The target is a LytTR family transcriptional regulator from Taibaiella lutea.

Target sequence: MSNDTTNKSFSRHLENNRELFIKTGVRYEKLDLTNLLFVQTEGKYIALHFKDGKRLLRVSLVNFLKESSHLNLIRIHKGFAINTDYINSYTSQEVTVLDNEIPIGRSYKGNWVNYLNKTNKKNLGR

Starting minibinder: MIIYFGDKEMSPKEAEKVFEQMLEIAEREGNERNIERIMEAMNEMIEAERKGKKRLSFSEELLSLQ

This is the structural model for those sequences.
């Protein structure tokens, strides 16, 4: 069984919209992606960070973002994407997602500015 | 929680370091089977710790991936 099993499980999650099955030992565990705070790449795998801990998934950050376009994730750093539903505050250099400070990468500042512009047009101060 | 590889005991933090070393080697070698085995074990450890389990055992053969 190759890494394609993880990708196939991720693809089947798209049918369920908000759920992902990952393998833990011999069983598959269901994850509720609406609770996902941010994603961190660690090379050929990513860490999905939830309020109650992280879970590891063997897929690239790029591919994960492609397959999870329904989620409110934006990439703000070469190593991080954040769920905008959980943003608490930000500075010019970082975004705080609940209690996690995530850096804004120079090459990804455009993504962050686009989010701010769209949110400002929707009266972000509300 | 205590992690066992066969008879060898270690803490979850020590086991995490061991798994990370195993992953680095497996990725350098392009050994997809071993990468998957290590990832599954790491997720099992994360879940066991979240569930409050006191013990988690892996085969001692898994240490050969270091």
């Amino acid at each position: 069984m190759s890494n394609d099993t993880t990708n196939k499980s991720f693809s089947r999650h798209l049918e369920n919209n908000r759920e992902l099955f990952i393998k833990t030992g011999v069983r598959y565990e269901k994850l509720d992606l609406t609770n996902l705070l941010f994603v961190q790449t660690e090379g050929k795998y990513i860490a999905l960070h939830f309020k109650d801990g992280k879970r590891l998934l063997r897929v690239s950050l790029v591919n994960f973002l492609k397959e999870s376009s329904h989620l409110n994730l934006i990439r703000i750093h070469k190593g991080f994407a954040i769920n905008t539903d959980y943003i608490n505050s930000y500075t010019s250099q970082e975004v705080t997602v609940l209690d996690n400070e995530i850096p804004i990468g120079r090459s990804y500042k455009g993504n962050w500015v686009n989010y701010l512009n769209k949110t400002n047009k929707k009266n972000l101060g509300r | 929680m205590i992690i066992y590889f066969g008879d060898k005991e270690m803490s979850p933090k020590e086991a995490e370091k061991v798994f990370e070393q195993m992953l680095e080697i497996a990725e350098r070698e392009g050994n997809e089977r071993n990468i998957e085995r290590i990832m599954e074990a790491m997720n099992e450890m994360i879940e066991a710790e979240r569930k409050g389990k006191k013990r988690l055992s892996f085969s001692e053969e898994l240490l050969s991936l270091q």

Every structure and outcome here is computed rather than measured, with each effect drawn from a comparison of predicted interfaces.

What does I35M do to the starting binder?

It is expected to enhance affinity, and this design becomes the current lead. Isoleucine 35, in the binder's second helix, only grazes target R58, whereas methionine rests against it, probably thanks to its longer, more flexible side chain. Binder E40 and N43 also gain contacts with target G25 and T24, respectively, while binder E16 loses its salt bridge to target K54.

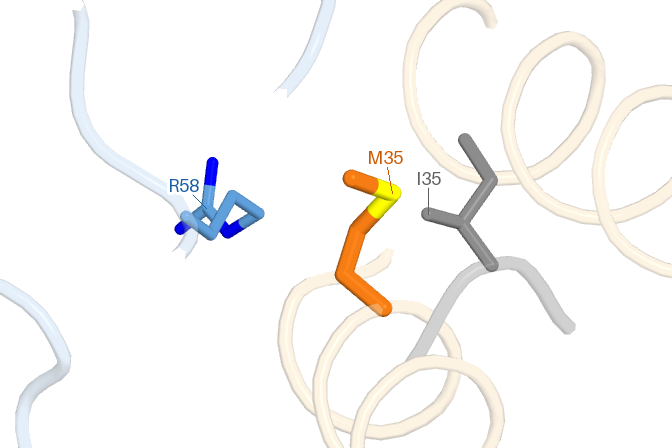
I35M beside target R58, with the old side chain in gray, the new one in orange and the target in blue. Only one of the repeated predictions is pictured each time, with dashes for its possible hydrogen bonds; the text follows the consensus of the predictions, so the two can differ.

How does E16D+E27F fare in the first helix?

The pair is expected to reduce affinity, so the current lead stays. Position 16 has no stable target contact before or after, and phenylalanine 27 lies against target K44 as glutamate did. New salt bridges form elsewhere, but the recently gained contacts with target T24 and G25 disappear. Neither change can be blamed individually.

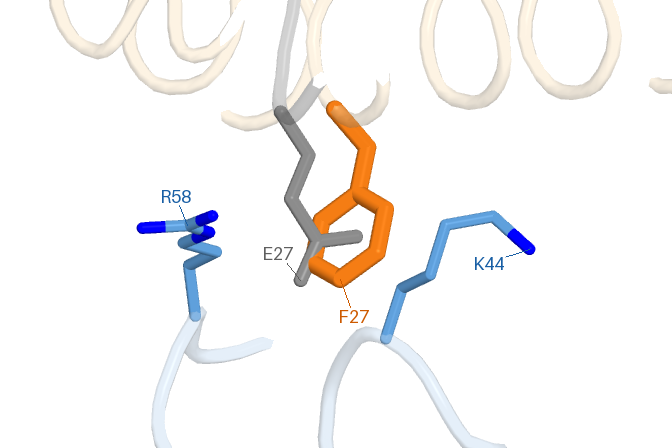
E27F with target K44 and R58.

What about E24Y+E47N, with a change in each helix?

This trial is expected to reduce affinity sharply and is dropped. Binder position 24 loses its faint contact with target K44. Binder E47 sits against target T24, but the shorter asparagine only skims T24 and E29, and the backbone hydrogen bond between binder E40 and target G25 breaks. These modest losses do not fully explain so large an effect.

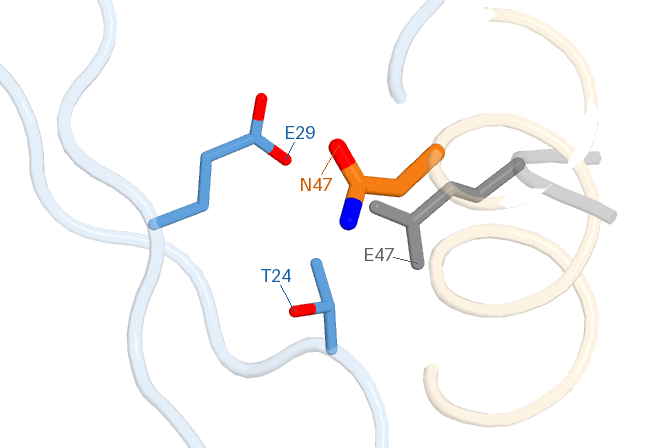
E47N with target T24 and E29.

What happens with E36D+R50E in the second helix?

Together they are expected to enhance affinity, and both enter the current lead. Binder E36 hardly reaches target K8, while D36 forms a salt bridge with target R58. Binder R50 hydrogen-bonds to the backbone of target D52 but lies near the positive R55. Glutamate instead meets target G53 and bonds to the backbone of K54. Both changes plausibly suit this basic surface, though the trial does not separate their contributions.

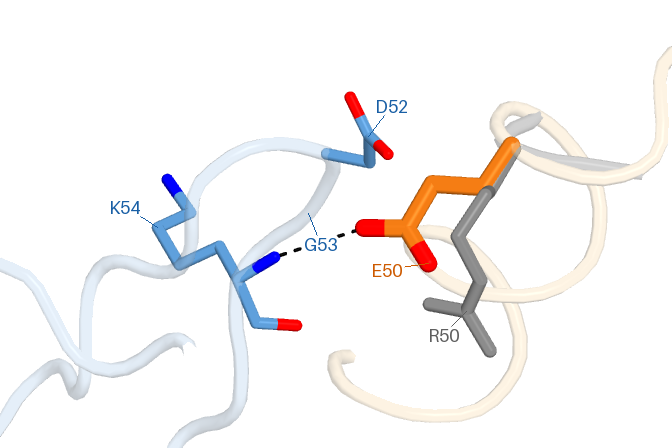
R50E with target D52, G53 and K54, the old binder overlaid on the new pose.

How does the current lead respond to D36A?

Alanine is expected to reduce affinity greatly, so D36 stays. The salt bridge to target R58 vanishes, leaving a methyl group that just brushes target T24 and G25. Since this is the only change, it suggests that the charge pair is an important part of the interface.

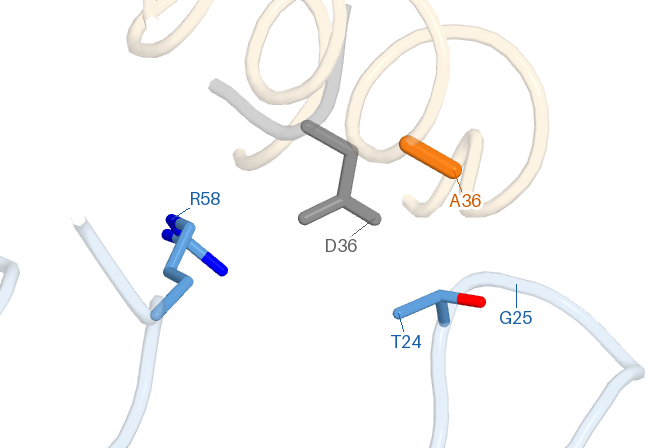
D36A with target T24, G25 and R58.

What does N43E do in the middle of the second helix?

It is expected to reduce affinity severely and is not kept. Binder N43 leans on target L56 and hydrogen-bonds to its backbone. With glutamate, the binder has no reliable predicted placement, so new contacts cannot be read. One possible reason is that asparagine's amide can donate a hydrogen bond, which a charged carboxylate cannot.

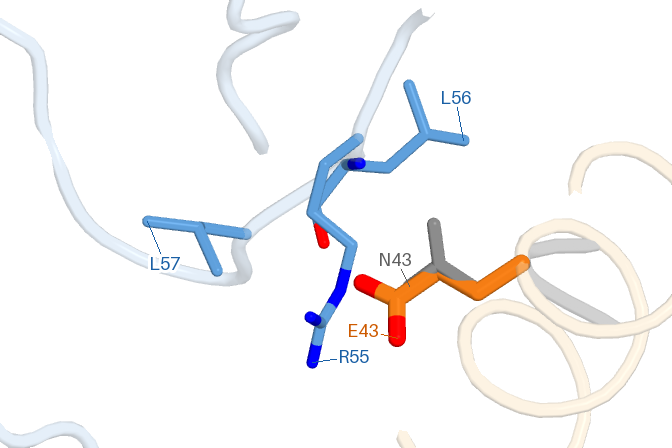
N43E placed on the earlier design's pose, with target R55, L56 and L57.

And N43A at the same position?

This too is expected to reduce affinity by a wide margin, and N43 remains. Again the prediction settles on no trustworthy pose. Alanine adds neither charge nor bulk, so the likelier problem is the loss of asparagine's own hold on target L56.

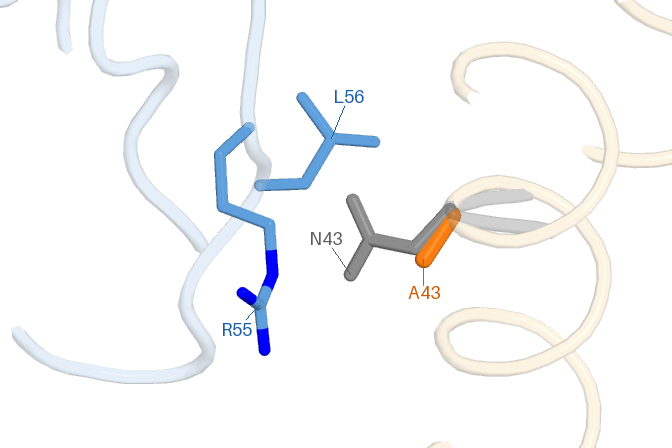
N43A placed on the earlier design's pose, with target R55 and L56.

What is the effect of E50T?

Predicted affinity is essentially unchanged, and the current lead keeps E50. Threonine gives up glutamate's close contact with target G53 and its hydrogen bond to the K54 backbone, and only lightly touches target D52 and G53. Those glutamate contacts appear dispensable in this design.

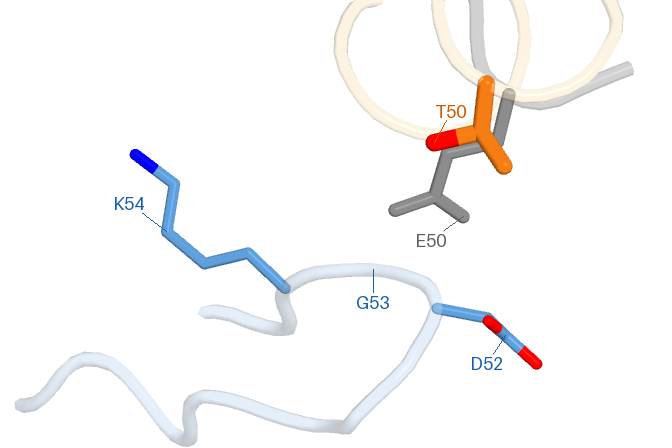
E50T with target D52, G53 and K54.

How does E40S compare with the current lead?

Serine is expected to enhance affinity and is carried forward. Binder E40 has no lasting target contact at this stage. S40 nestles against target K23 and hydrogen-bonds to the backbones of K23 and G25, while its own backbone also bonds to G25. Binder N43 and E47 now meet target T24, and binder E44 meets target G25. A small polar side chain seems to let the helix settle against this strand and loop.

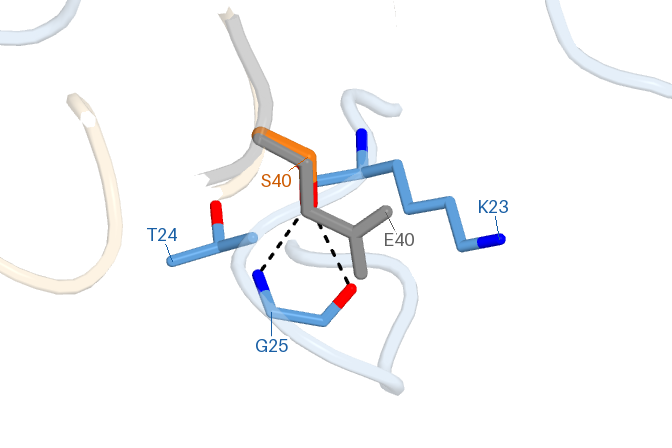
E40S with target K23, T24 and G25, the old binder overlaid on the new pose.

What comes of exchanging the acids in D36E+E50D?

The exchange is expected to reduce affinity and is set aside. Both positions keep their salt bridges, binder 36 to target R58 and binder 50 to target R55, the latter now present in the current lead. The shorter D50, however, loses contact with target G53 and the K54 backbone. With charge preserved, side-chain length probably matters at one position or both.

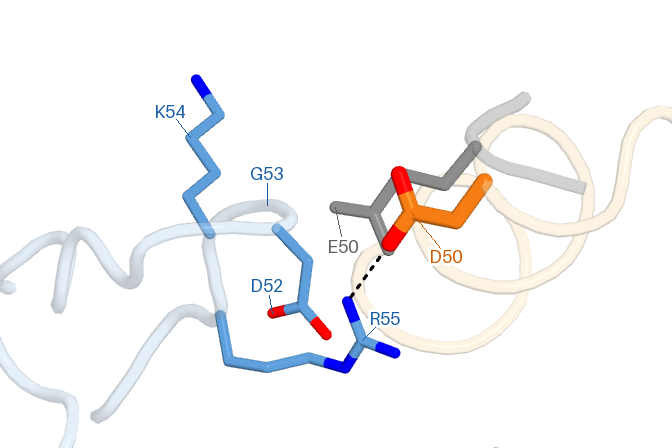
E50D with target D52, G53, K54 and R55.

How does the second helix take M39R+I46Y?

These changes are expected to reduce affinity substantially, and neither is adopted. Binder M39 lies across target Y45, L56, L57 and R58. Arginine loses the R58 contact and brings positive charge to a largely hydrophobic patch. Tyrosine 46 touches target K54 and L56 as isoleucine does, while binder E20 parts from target Y45. The charge, the added bulk or both could be responsible.

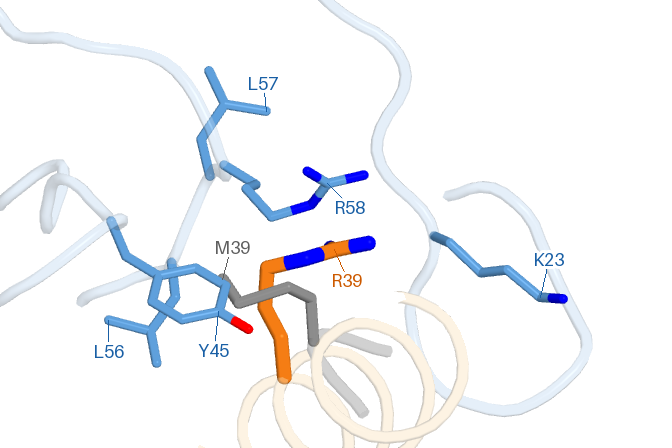
M39R with target K23, Y45, L56, L57 and R58.

What follows from E32H+E50R?

The combination is expected to reduce affinity, leaving the current lead in place. At binder position 32, a salt bridge to target R58 becomes a hydrogen bond. Arginine 50 returns to target D52 and replaces the salt bridge to target R55 with a nearby like charge. Both changes remove negative charge facing an arginine, a plausible shared cause.

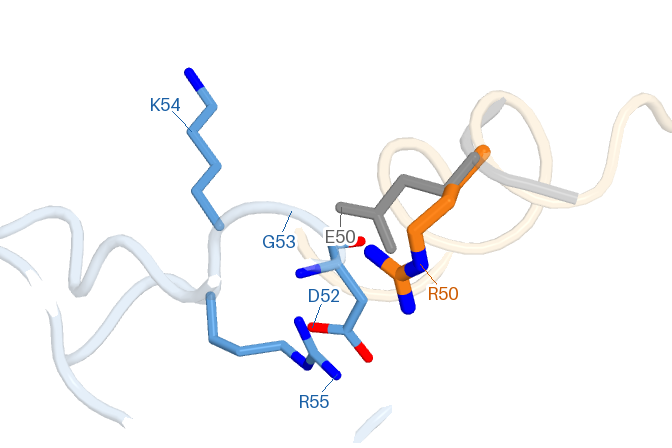
E50R with target D52, G53, K54 and R55.

Where does M35I+N43Q leave the design?

It is expected to reduce affinity steeply, so M35 and N43 stay. Isoleucine 35 still contacts target R58, and glutamine 43 bonds to the backbones of target K54 and L56. But the binder shifts, breaking the salt bridges from its E27 and D36 to target K44 and R58. The longer amide may displace the helix, although the change at 35 could contribute.

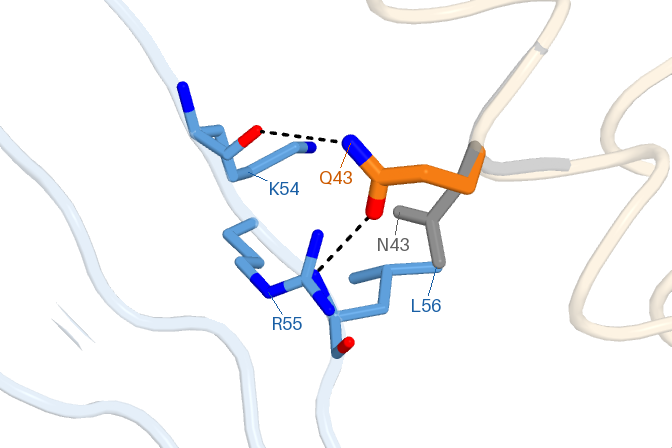
N43Q with target K54, R55 and L56, the old binder overlaid on the new pose.

What does E50Q do on its own?

Glutamine is expected to reduce affinity greatly and is discarded. It loses the salt bridge to target R55 and the bond to the K54 backbone. The binder also moves, loosening its S40 from target K23 and G25. Lost charge alone is an incomplete explanation, since neutral threonine is tolerated in the earlier lead. The salt bridge may matter more here, or the shift may carry the cost.

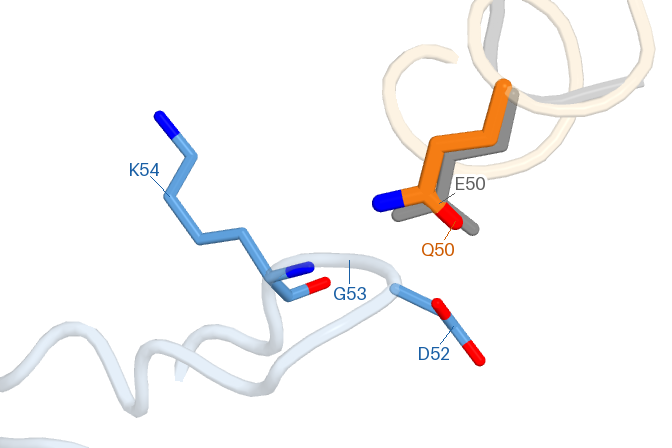
E50Q with target D52, G53 and K54, the old binder overlaid on the new pose.

How does L23D play out in the first helix?

The change is expected to reduce affinity strongly, and leucine is retained. Binder L23 rests on target Y45. Aspartate keeps that contact and adds a hydrogen bond to Y45 and a salt bridge to target R58. Yet binder E20 loses target Y45, and binder E32 loses its bridge to target R58. The new bonds may merely displace existing ones while sacrificing a hydrophobic contact.

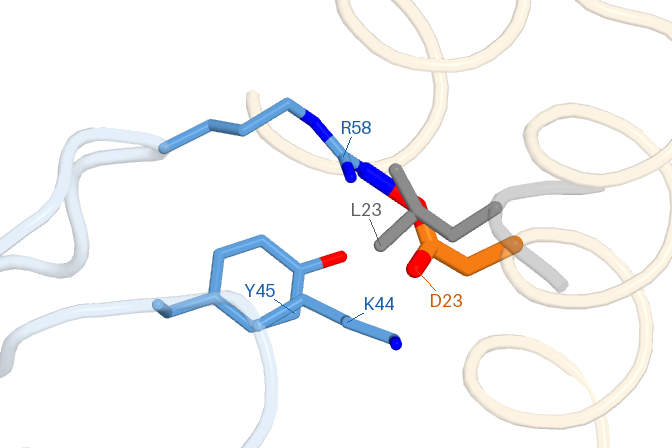
L23D with target K44, Y45 and R58.

What happens with D36P?

Proline is expected to reduce affinity, so aspartate stays. The salt bridge to target R58 goes, and no stable contact replaces it. Proline can also strain a helix, but the missing charge pair is what this trial shares with D36A.

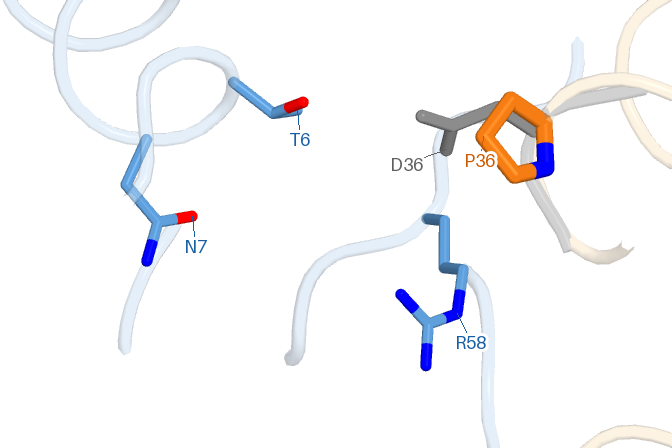
D36P with target T6, N7 and R58.

How does N43L fare?

Leucine is expected to reduce affinity drastically and is not carried forward. In the current lead, binder N43 fits among target T24, R55 and L56 and bonds to the L56 backbone. Leucine is similar in size but has no polar group, and the variant cannot be placed with confidence. This suggests that filling the space is not enough.

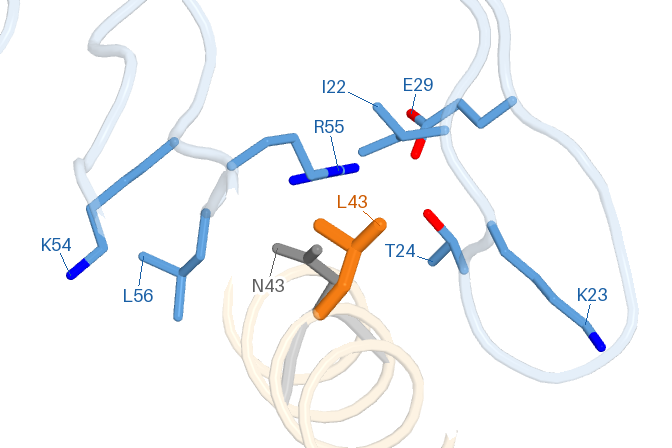
N43L placed on the earlier design's pose, with nearby target residues including T24, R55 and L56.

What is the result of E24K+E50V?

The pair is expected to reduce affinity heavily, and the current lead stands. Lysine 24 loses a slight contact with target K44, perhaps through repulsion. Valine 50 touches target D52 but cannot make glutamate's bonds to target K54 and R55. Binder E20 and I46 also lose target Y45 and L56, respectively. The cost cannot be assigned to either change alone.

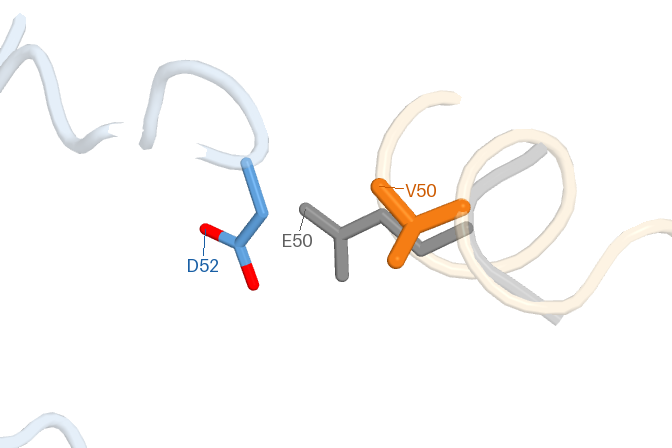
E50V with target D52, the old binder overlaid on the new pose.

Which design is best overall?

It carries I35M+E36D+E40S+R50E, which together are expected to enhance affinity greatly over the start.

Final sequence: MIIYFGDKEMSPKEAEKVFEQMLEIAEREGNERNMDRIMSAMNEMIEAEEKGKKRLSFSEELLSLQ

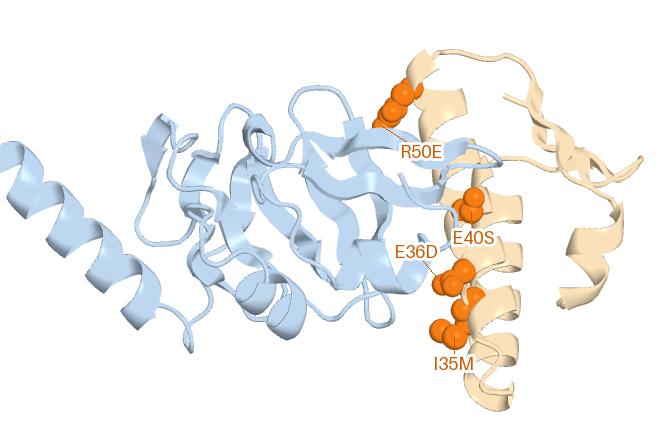
The final complex, with the target in pale blue, the binder in pale orange and the changed side chains as orange spheres.

What does this target want from a binder?

The predictions favor a helix laid along the target's strands, with short polar side chains reaching their backbone: serine at binder position 40 and asparagine at 43, where no tested replacement holds up. They favor hydrophobic binder residues, L23, M39, M42 and I46, around target Y45 and L56, though only L23 is tested alone. Target R58 is best met by binder M35 and the acids E32 and D36, and target R55 by binder E50, although threonine there is tolerated in an earlier lead.

The predictions argue against removing the acid at 36, putting one at 23 or replacing N43. Less certainly, because the changes come in pairs, they also disfavor arginine at 39 or 50, close to the target's own arginines.